# Editing a minibinder against an Xcc1710-like protein

The target was an Xcc1710-like domain-containing protein from Burkholderiaceae, possibly a single domain of the full protein.

Target sequence: MHQPGRGPRAAAPATAAARIAAGGPPRSGPDRRAARPLFRPFSTPRKTDLKLHQDPSNALNTVTGYGPDYVDINLQRHETSVIVLPGAPVVEWPVASFDALTPELFAMLLEPQPEVVVFGSGARLRFPHPRLTAQLTAQRVGVETMDFQAACRTYNILMAEGRKVAAALLIER

The site spanned a loop (R124 to H129), a strand (V143 to M146) and nearby helical surfaces, including the stretch from A150 to E161. The binder had 81 residues, with an N-terminal loop and two helices.

Starting binder: EEYDFEEYGFDEEEEEEYAEQLEMYIERLKREIKELERSDEKDGELKEYRLENLRYRLRSIEEMREEFEEYVERRRRRRRR

Predicted complex (target, then binder):
């Protein structure tokens, strides 16, 4: 019994997010400057609204799979901790254990100016000490803490809703 | 399997603040679930996917709160001793 990654079908969460993100009609050119609102007020998100935000040549970063020690972003595997943004390349997050987290590591998430950070704390839900996230909260950046599986799913949901989200995904070795 | 809140080094005010943050987060998740349940979302698969994720998150936070409450209780007993 060596294949735990086939349980819930990592594709199921990624497939739902992919349907939300990838079904939109093409738009010309790359993402425009931030003048287009990345955050849209949703009372009830609709599939067509979500599909119309991006063209296929500028597909948003989507979690397409995950397991105990990896995450696949747009079918590309990452085996170390990452910061995931919808419209920017995946960024290495240079930390390999929860106990090694520092305020400076969380402060890296300020640069993309997200409205919300989804922090995946690894295999278990573990809240970071408030001192670690203080720089984010001082700038009114929300921090949503959850385990790795929920973080991948929540990132896809928020990204597909057009929210300005950054996922900080801890992968422990 | 238990969290080692001992390593956090909470003082008493930090314990109270942490407990309040957990409760606020739990209440917000409960509200999000109720709002989604009441929504007229016609895509049943999308609605269920989002509900399953929110309920998973709520259960995880509630388990964390229980573990934290047990930690605080053990710490109080050590001081009263």
């Amino acid at each position: 019994m060596h294949q735990p990654g086939r349980g819930p079908r990592a594709a199921a969460p990624a497939t739902a997010a992919a349907r939300i993100a990838a079904g939109g009609p093409p738009r010309s050119g790359p993402d425009r400057r931030a003048a287009r609102p990345l955050f849209r007020p949703f009372s009830t998100p609709r599939k067509t609204d979500l599909k119309l935000h991006q063209d296929p040549s500028n597909a948003l970063n989507t979690v397409t799979g995950y397991g105990p020690d990896y995450v696949d972003i747009n079918l590309q595997r990452h085996e170390t901790s990452v910061i995931v943004l919808p419209g920017a390349p995946v960024v290495e997050w240079p930390v390999a254990s929860f106990d090694a987290l520092t305020p400076e590591l969380f402060a890296m998430l300020l640069e993309p100016q997200p409205e919300v950070v989804v922090f995946g704390s690894g295999a278990r839900l573990r809240f970071p000490h408030p001192r670690l996230t203080a720089q984010l909260t001082a700038q009114r950046v929300g921090v949503e803490t959850m385990d790795f599986q929920a973080a991948c799913r929540t990132y896809n949901i928020l990204m597909a809703e057009g929210r300005k989200v950054a996922a900080a995904l801890l992968i422990e070795r | 399997e238990e969290y080692d809140f001992e390593e956090y080094g909470f003082d008493e005010e930090e314990e109270e603040e942490y407990a309040e943050q957990l409760e606020m987060y739990i209440e917000r998740l409960k509200r999000e679930i109720k709002e989604l349940e009441r929504s007229d979302e016609k895509d049943g698969e999308l609605k269920e996917y989002r509900l399953e994720n929110l309920r998973y998150r709520l259960r995880s936070i509630e388990e964390m709160r229980e573990e934290f409450e047990e930690y605080v209780e053990r710490r109080r007993r050590r001081r009263r001793r």

All structures and binding effects here were predicted by computation, not measured in a laboratory. Each round edited the reference, the best binder so far, and was compared with it.

## Round 1: E45->K and Y56->F

Both edits were in binder helix 2. E45 had no stable target contact, while Y56 hydrogen-bonded to target D147 and lay against D147 and A150. The pair was predicted to be very damaging. The binder shifted, K45 found no partner, and F56 kept the packing without the hydrogen bond. The missing hydroxyl was a plausible cause, though neither edit was isolated.

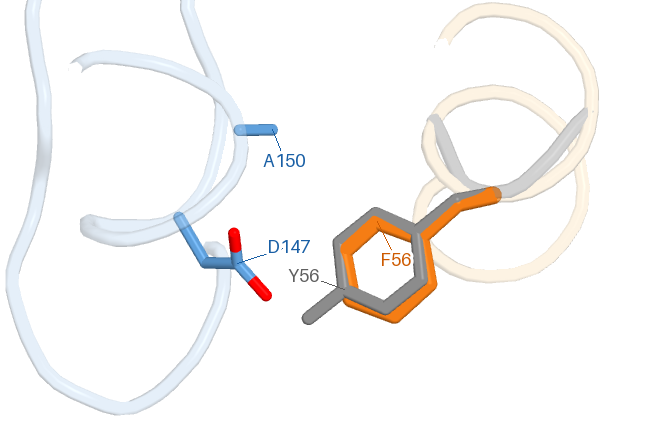
Y56->F beside target D147 and A150, with the old side chain gray, the new one orange and target residues blue. Here and below, any dashes link polar atoms that lie close in one sampled model; the text counts only contacts that most of the models share.

## Round 2: R28->I

Binder R28, in helix 1, formed a salt bridge with target E144. With isoleucine there, predicted affinity decreased. I28 made no lasting contact, and the binder moved, also losing the bridge from its E14 to target R131. A short, nonpolar side chain probably could not replace arginine's reach and charge.

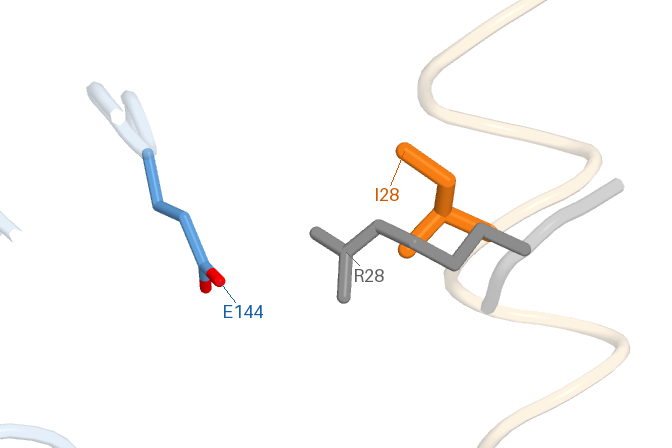
R28->I with target E144.

## Round 3: E2->N and Y56->F

Binder E2, in the N-terminal loop, only grazed target R124, and Y56 held its hydrogen bond and packing at target D147 and A150. The variant was far less likely to bind, by the model, and could not be placed reliably. Two poor results now shared Y56->F, which suggested that the hydroxyl mattered, although a second edit accompanied it each time.

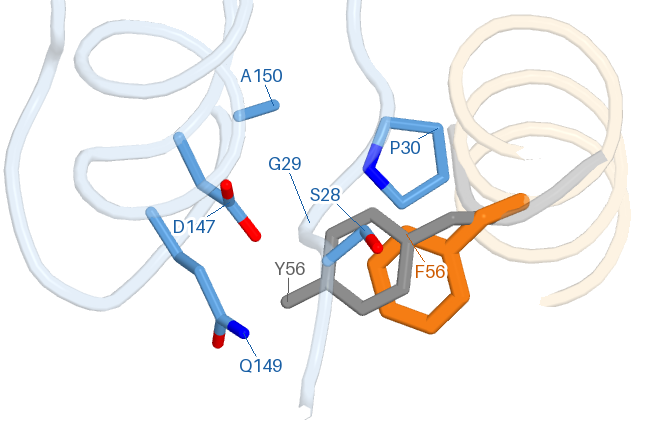
Y56->F with nearby target residues, including D147, Q149 and A150.

## Round 4: E41->G and Y49->F

Binder E41, in the loop between the helices, had no regular partner. Y49, in helix 2, rested on target P13, R153 and I157. These edits were predicted to be tolerated, with no gain. F49 still met R153 and I157, though no longer P13, and G41 stayed clear of the target. The pose moved and binder E14 lost its bridge to target R131. The aromatic ring seemed sufficient at position 49.

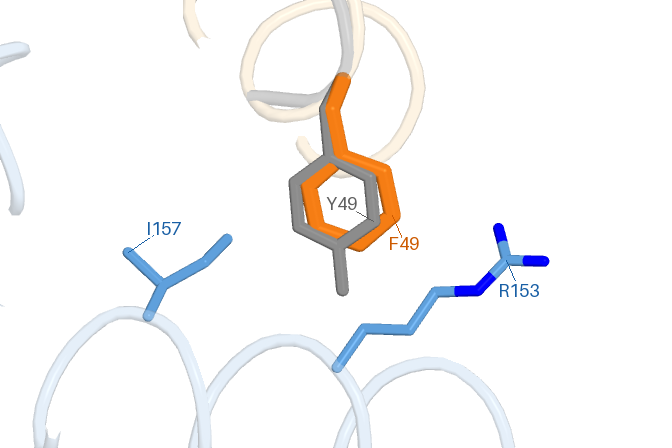
Y49->F with target R153 and I157.

## Round 5: D43->T

Binder D43 sat in the same connecting loop, without a persistent target contact. Threonine left predicted affinity about level. T43 made no contact either, which probably explained the indifference. Binder E14 again lost its bridge to target R131 as the pose shifted, so that bridge appeared dispensable.

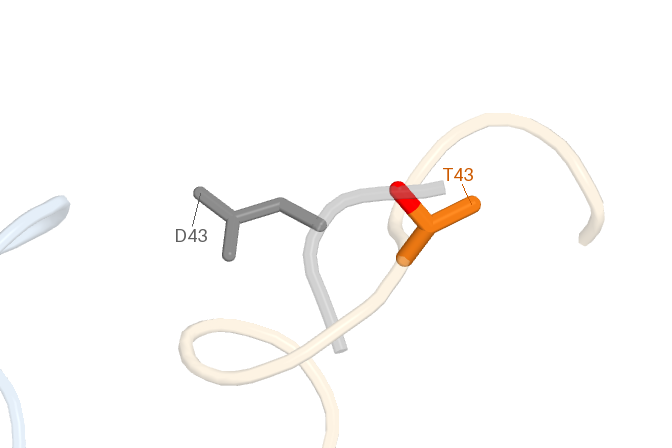
D43->T, with no target residue close enough to be drawn.

## Round 6: L22->V and R65->H

Binder L22, in helix 1, lay against target F127, while R65, in helix 2, had no steady partner. This variant was predicted to bind more tightly and became the reference. V22 still touched F127, H65 remained free, and in the adjusted pose binder E2 gained a backbone hydrogen bond to target R124. The smaller valine may have let the helix settle differently, but the gain could not be assigned to either edit.

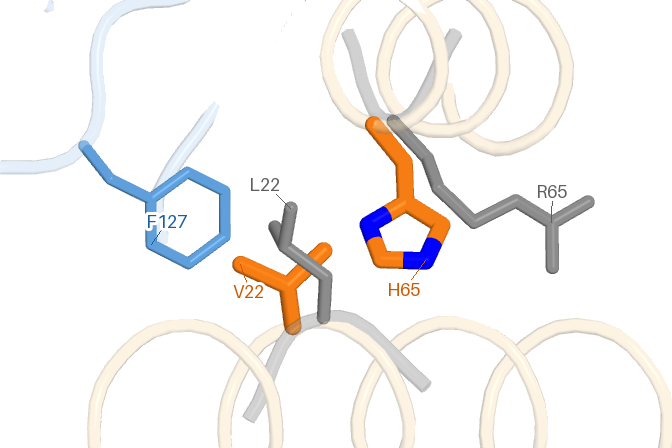
L22->V and R65->H with target F127.

## Round 7: Y8->H and E17->Y

Binder Y8, in the N-terminal loop, hydrogen-bonded to the backbone of target F127 and leaned on H129. Binder E17, in helix 1, touched target P130. Together the edits were predicted to diminish binding. H8 merely brushed target F98 and D99, and Y17 made no stable contact. The binder shifted, and its E2 and Y3 lost hydrogen bonds to target R124 and L125. Histidine may have been too short to anchor the loop, though the edit at 17 could also have contributed.

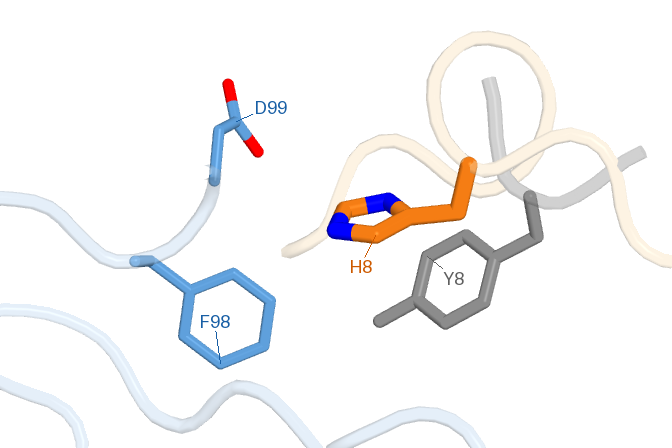
Y8->H with target F98 and D99.

## Round 8: E2->R and D43->N

Binder E2 made a backbone hydrogen bond to target R124, and D43 had no consistent contact. Predicted affinity was essentially unchanged. R2 kept the bond and N43 gained no partner. A bond made through the backbone could plausibly survive even a reversal of side-chain charge.

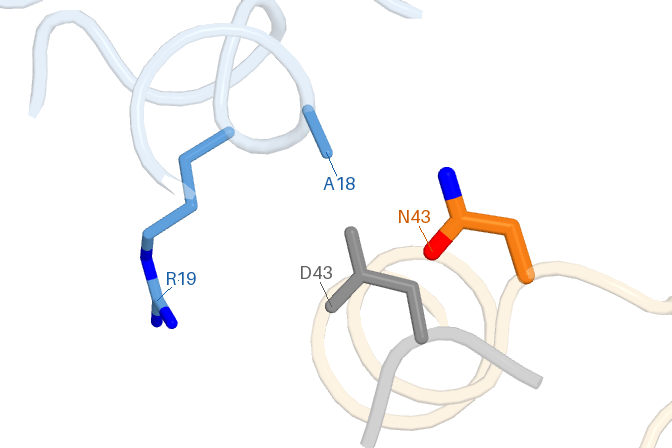
D43->N with target A18 and R19.

## Round 9: E45->D and R57->E

Binder E45 had no lasting contact. R57, also in helix 2, formed a salt bridge with target E144 and packed against M146 and A150. Predicted affinity fell sharply, and no dependable pose emerged. Putting a negative charge near target E144 was the likelier cause, though the two edits were not separated.

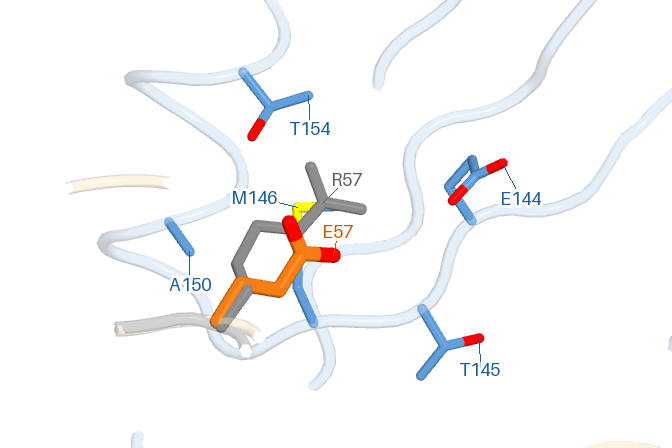
R57->E with target E144, T145, M146, A150 and T154.

## Round 10: Y49->W and R57->H

Binder Y49 rested on target R153 and I157, and R57 bridged to target E144 beside M146 and A150. This pair was predicted to be severely damaging, and the model found no convincing placement. Histidine is shorter than arginine and mostly neutral, so it probably could not sustain the bridge, consistent with round 9. Tryptophan's bulk may have added to the problem.

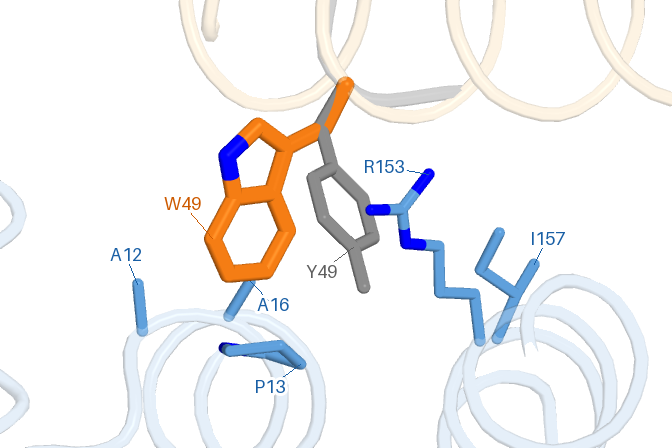
Y49->W with target A12, P13, A16, R153 and I157.

## Round 11: E45->R

Binder E45, in helix 2, still lacked a stable target partner. Arginine there was predicted to boost binding, and the variant became the reference. R45 had no steady contact either, but the pose changed and binder Y18 gained a hydrogen bond to the backbone of target F127. The edited residue's contacts did not explain the gain. Lysine had been tried here only alongside Y56->F, so a general preference for positive charge remained unproven.

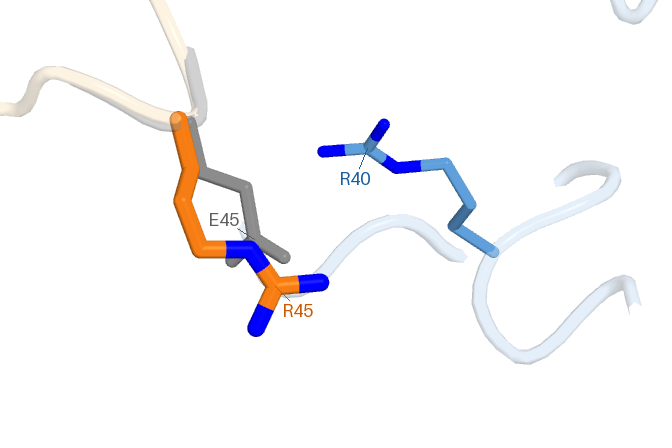
E45->R with target R40.

## Round 12: E2->N

In the current reference, binder E2 packed against target R124 and formed a salt bridge with it. The asparagine variant was predicted to bind more weakly. N2 made only a backbone hydrogen bond to R124. As the binder moved, its Y3 lost packing against target R124 and R126, and its Y18 lost the bond to target F127. The salt bridge may have steadied this particular pose, since arginine had been tolerated when the bridge was absent. This edit could also have contributed to the result in round 3.

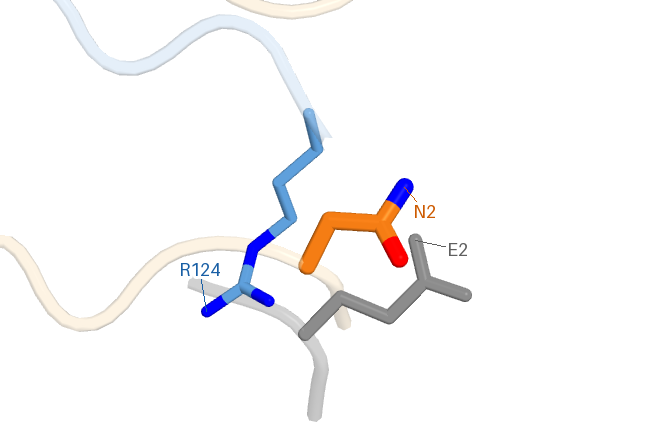
E2->N with target R124.

## Round 13: E7->S and E32->Q

Binder E7, in the N-terminal loop, sat close to the similarly charged target D99. E32, in helix 1, had no regular contact. The edits were predicted to be advantageous and were carried into the reference. S7 had no stable partner, and Q32 lightly touched target E144.

In the shifted pose, binder R28 gained a hydrogen bond to the backbone of target V143, and binder N53 packed against target I157. Binder Y25 lost its hydrogen bond to target E144, and binder I61 left target F127. Removing negative charge near acidic target residues probably eased repulsion, though each edit's share was unknown.

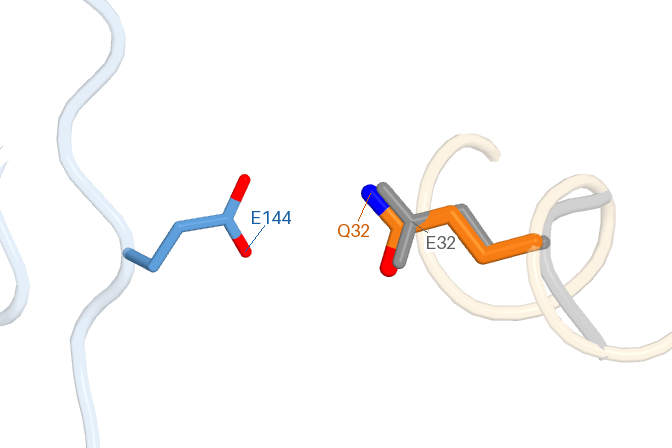
E32->Q with target E144.

## Round 14: V22->F and R50->K

Binder V22 touched target F127, while R50, in helix 2, lay on target I157 and bridged to E161. By the model, this variant was much less likely to bind. Both new residues kept those contacts, but the binder shifted. Its Y25 gained a hydrogen bond to the backbone of target V143, while its Y8 lost packing on target H129, and its Y18 and Q21 left target P130. Phenylalanine, bulkier than leucine or valine, may have displaced helix 1, although a cost from lysine could not be excluded.

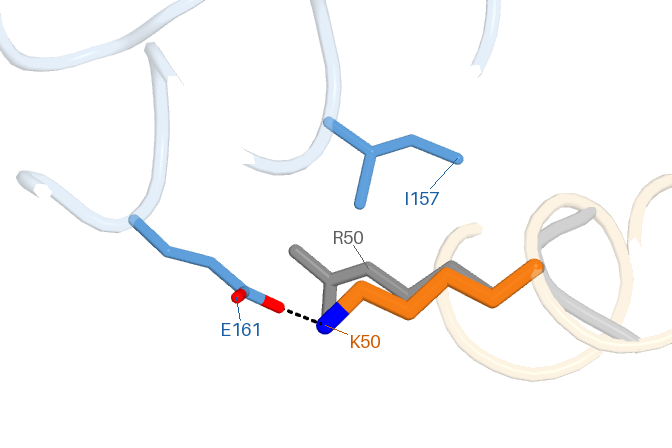
R50->K with target I157 and E161.

## Round 15: E14->F and Y18->Q

In binder helix 1, E14 touched target H129 and bridged to R131. Y18 hydrogen-bonded to the backbone of target F127 and covered F127, P128 and P130. Predicted affinity decreased greatly. F14 had no steady contact, and Q18 retained only P130. In the altered pose, binder Y8 lost its hold on target F127 and H129, and binder Y3 left target R126. New packing of binder Y8 on target R126 and binder I61 on target F127 did not compensate. Because the E14 bridge had been expendable earlier, losing Y18 seemed the likelier cause, though it was not isolated.

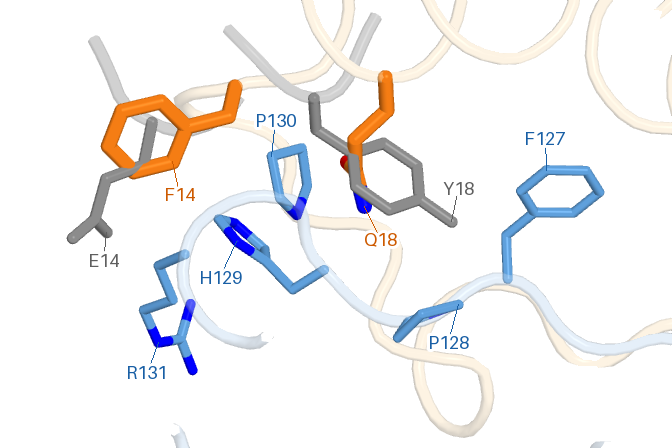
Y18->Q and E14->F with target F127, P128, H129, P130 and R131.

## The final design

The best design came from round 13 and carried E7->S, L22->V, E32->Q, E45->R and R65->H. It was predicted to bind far more tightly than the starting binder, with a confidently modelled interface.

Final binder: EEYDFESYGFDEEEEEEYAEQVEMYIERLKRQIKELERSDEKDGRLKEYRLENLRYRLRSIEEMHEEFEEYVERRRRRRRR

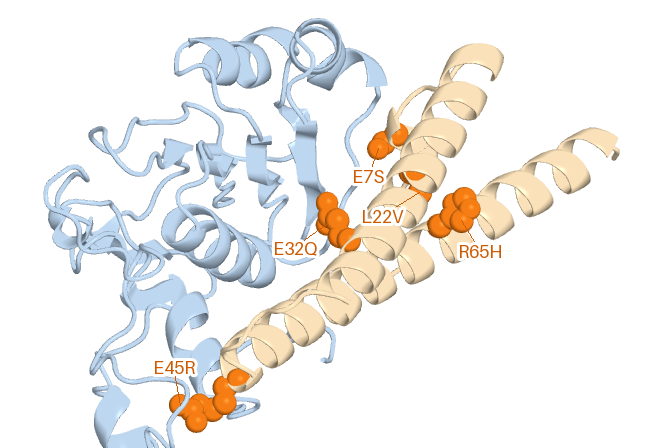
The final complex, with the target pale blue, the binder pale orange and side chains that differ from the start as orange spheres.

## What the predictions favored

Along the target's R124 to P130 stretch, the predictions favored tyrosines at binder positions 8 and 18, combining ring packing with hydrogen bonds to the backbone. Binder Y3 and Y25 made similar contacts at target L125 and T145 but were never edited. Target F127 suited a modest aliphatic side chain at binder position 22.

The target's acidic residues were best met by long, positive side chains or hydrogen-bond donors: binder R28 and R57 at E144, R50 at E161 and Y56 at D147. Binder position 49 accepted tyrosine or phenylalanine against target I157. Arginine was favored at 45 for unclear reasons, while 41 and 43 tolerated the edits tried.

The predictions argued against isoleucine at binder position 28 and asparagine at 2. Paired edits also suggested avoiding acidic side chains near target D99 and E144, extra bulk at binder positions 22 and 49, and loss of R57 or the interface tyrosines at 8, 18 and 56.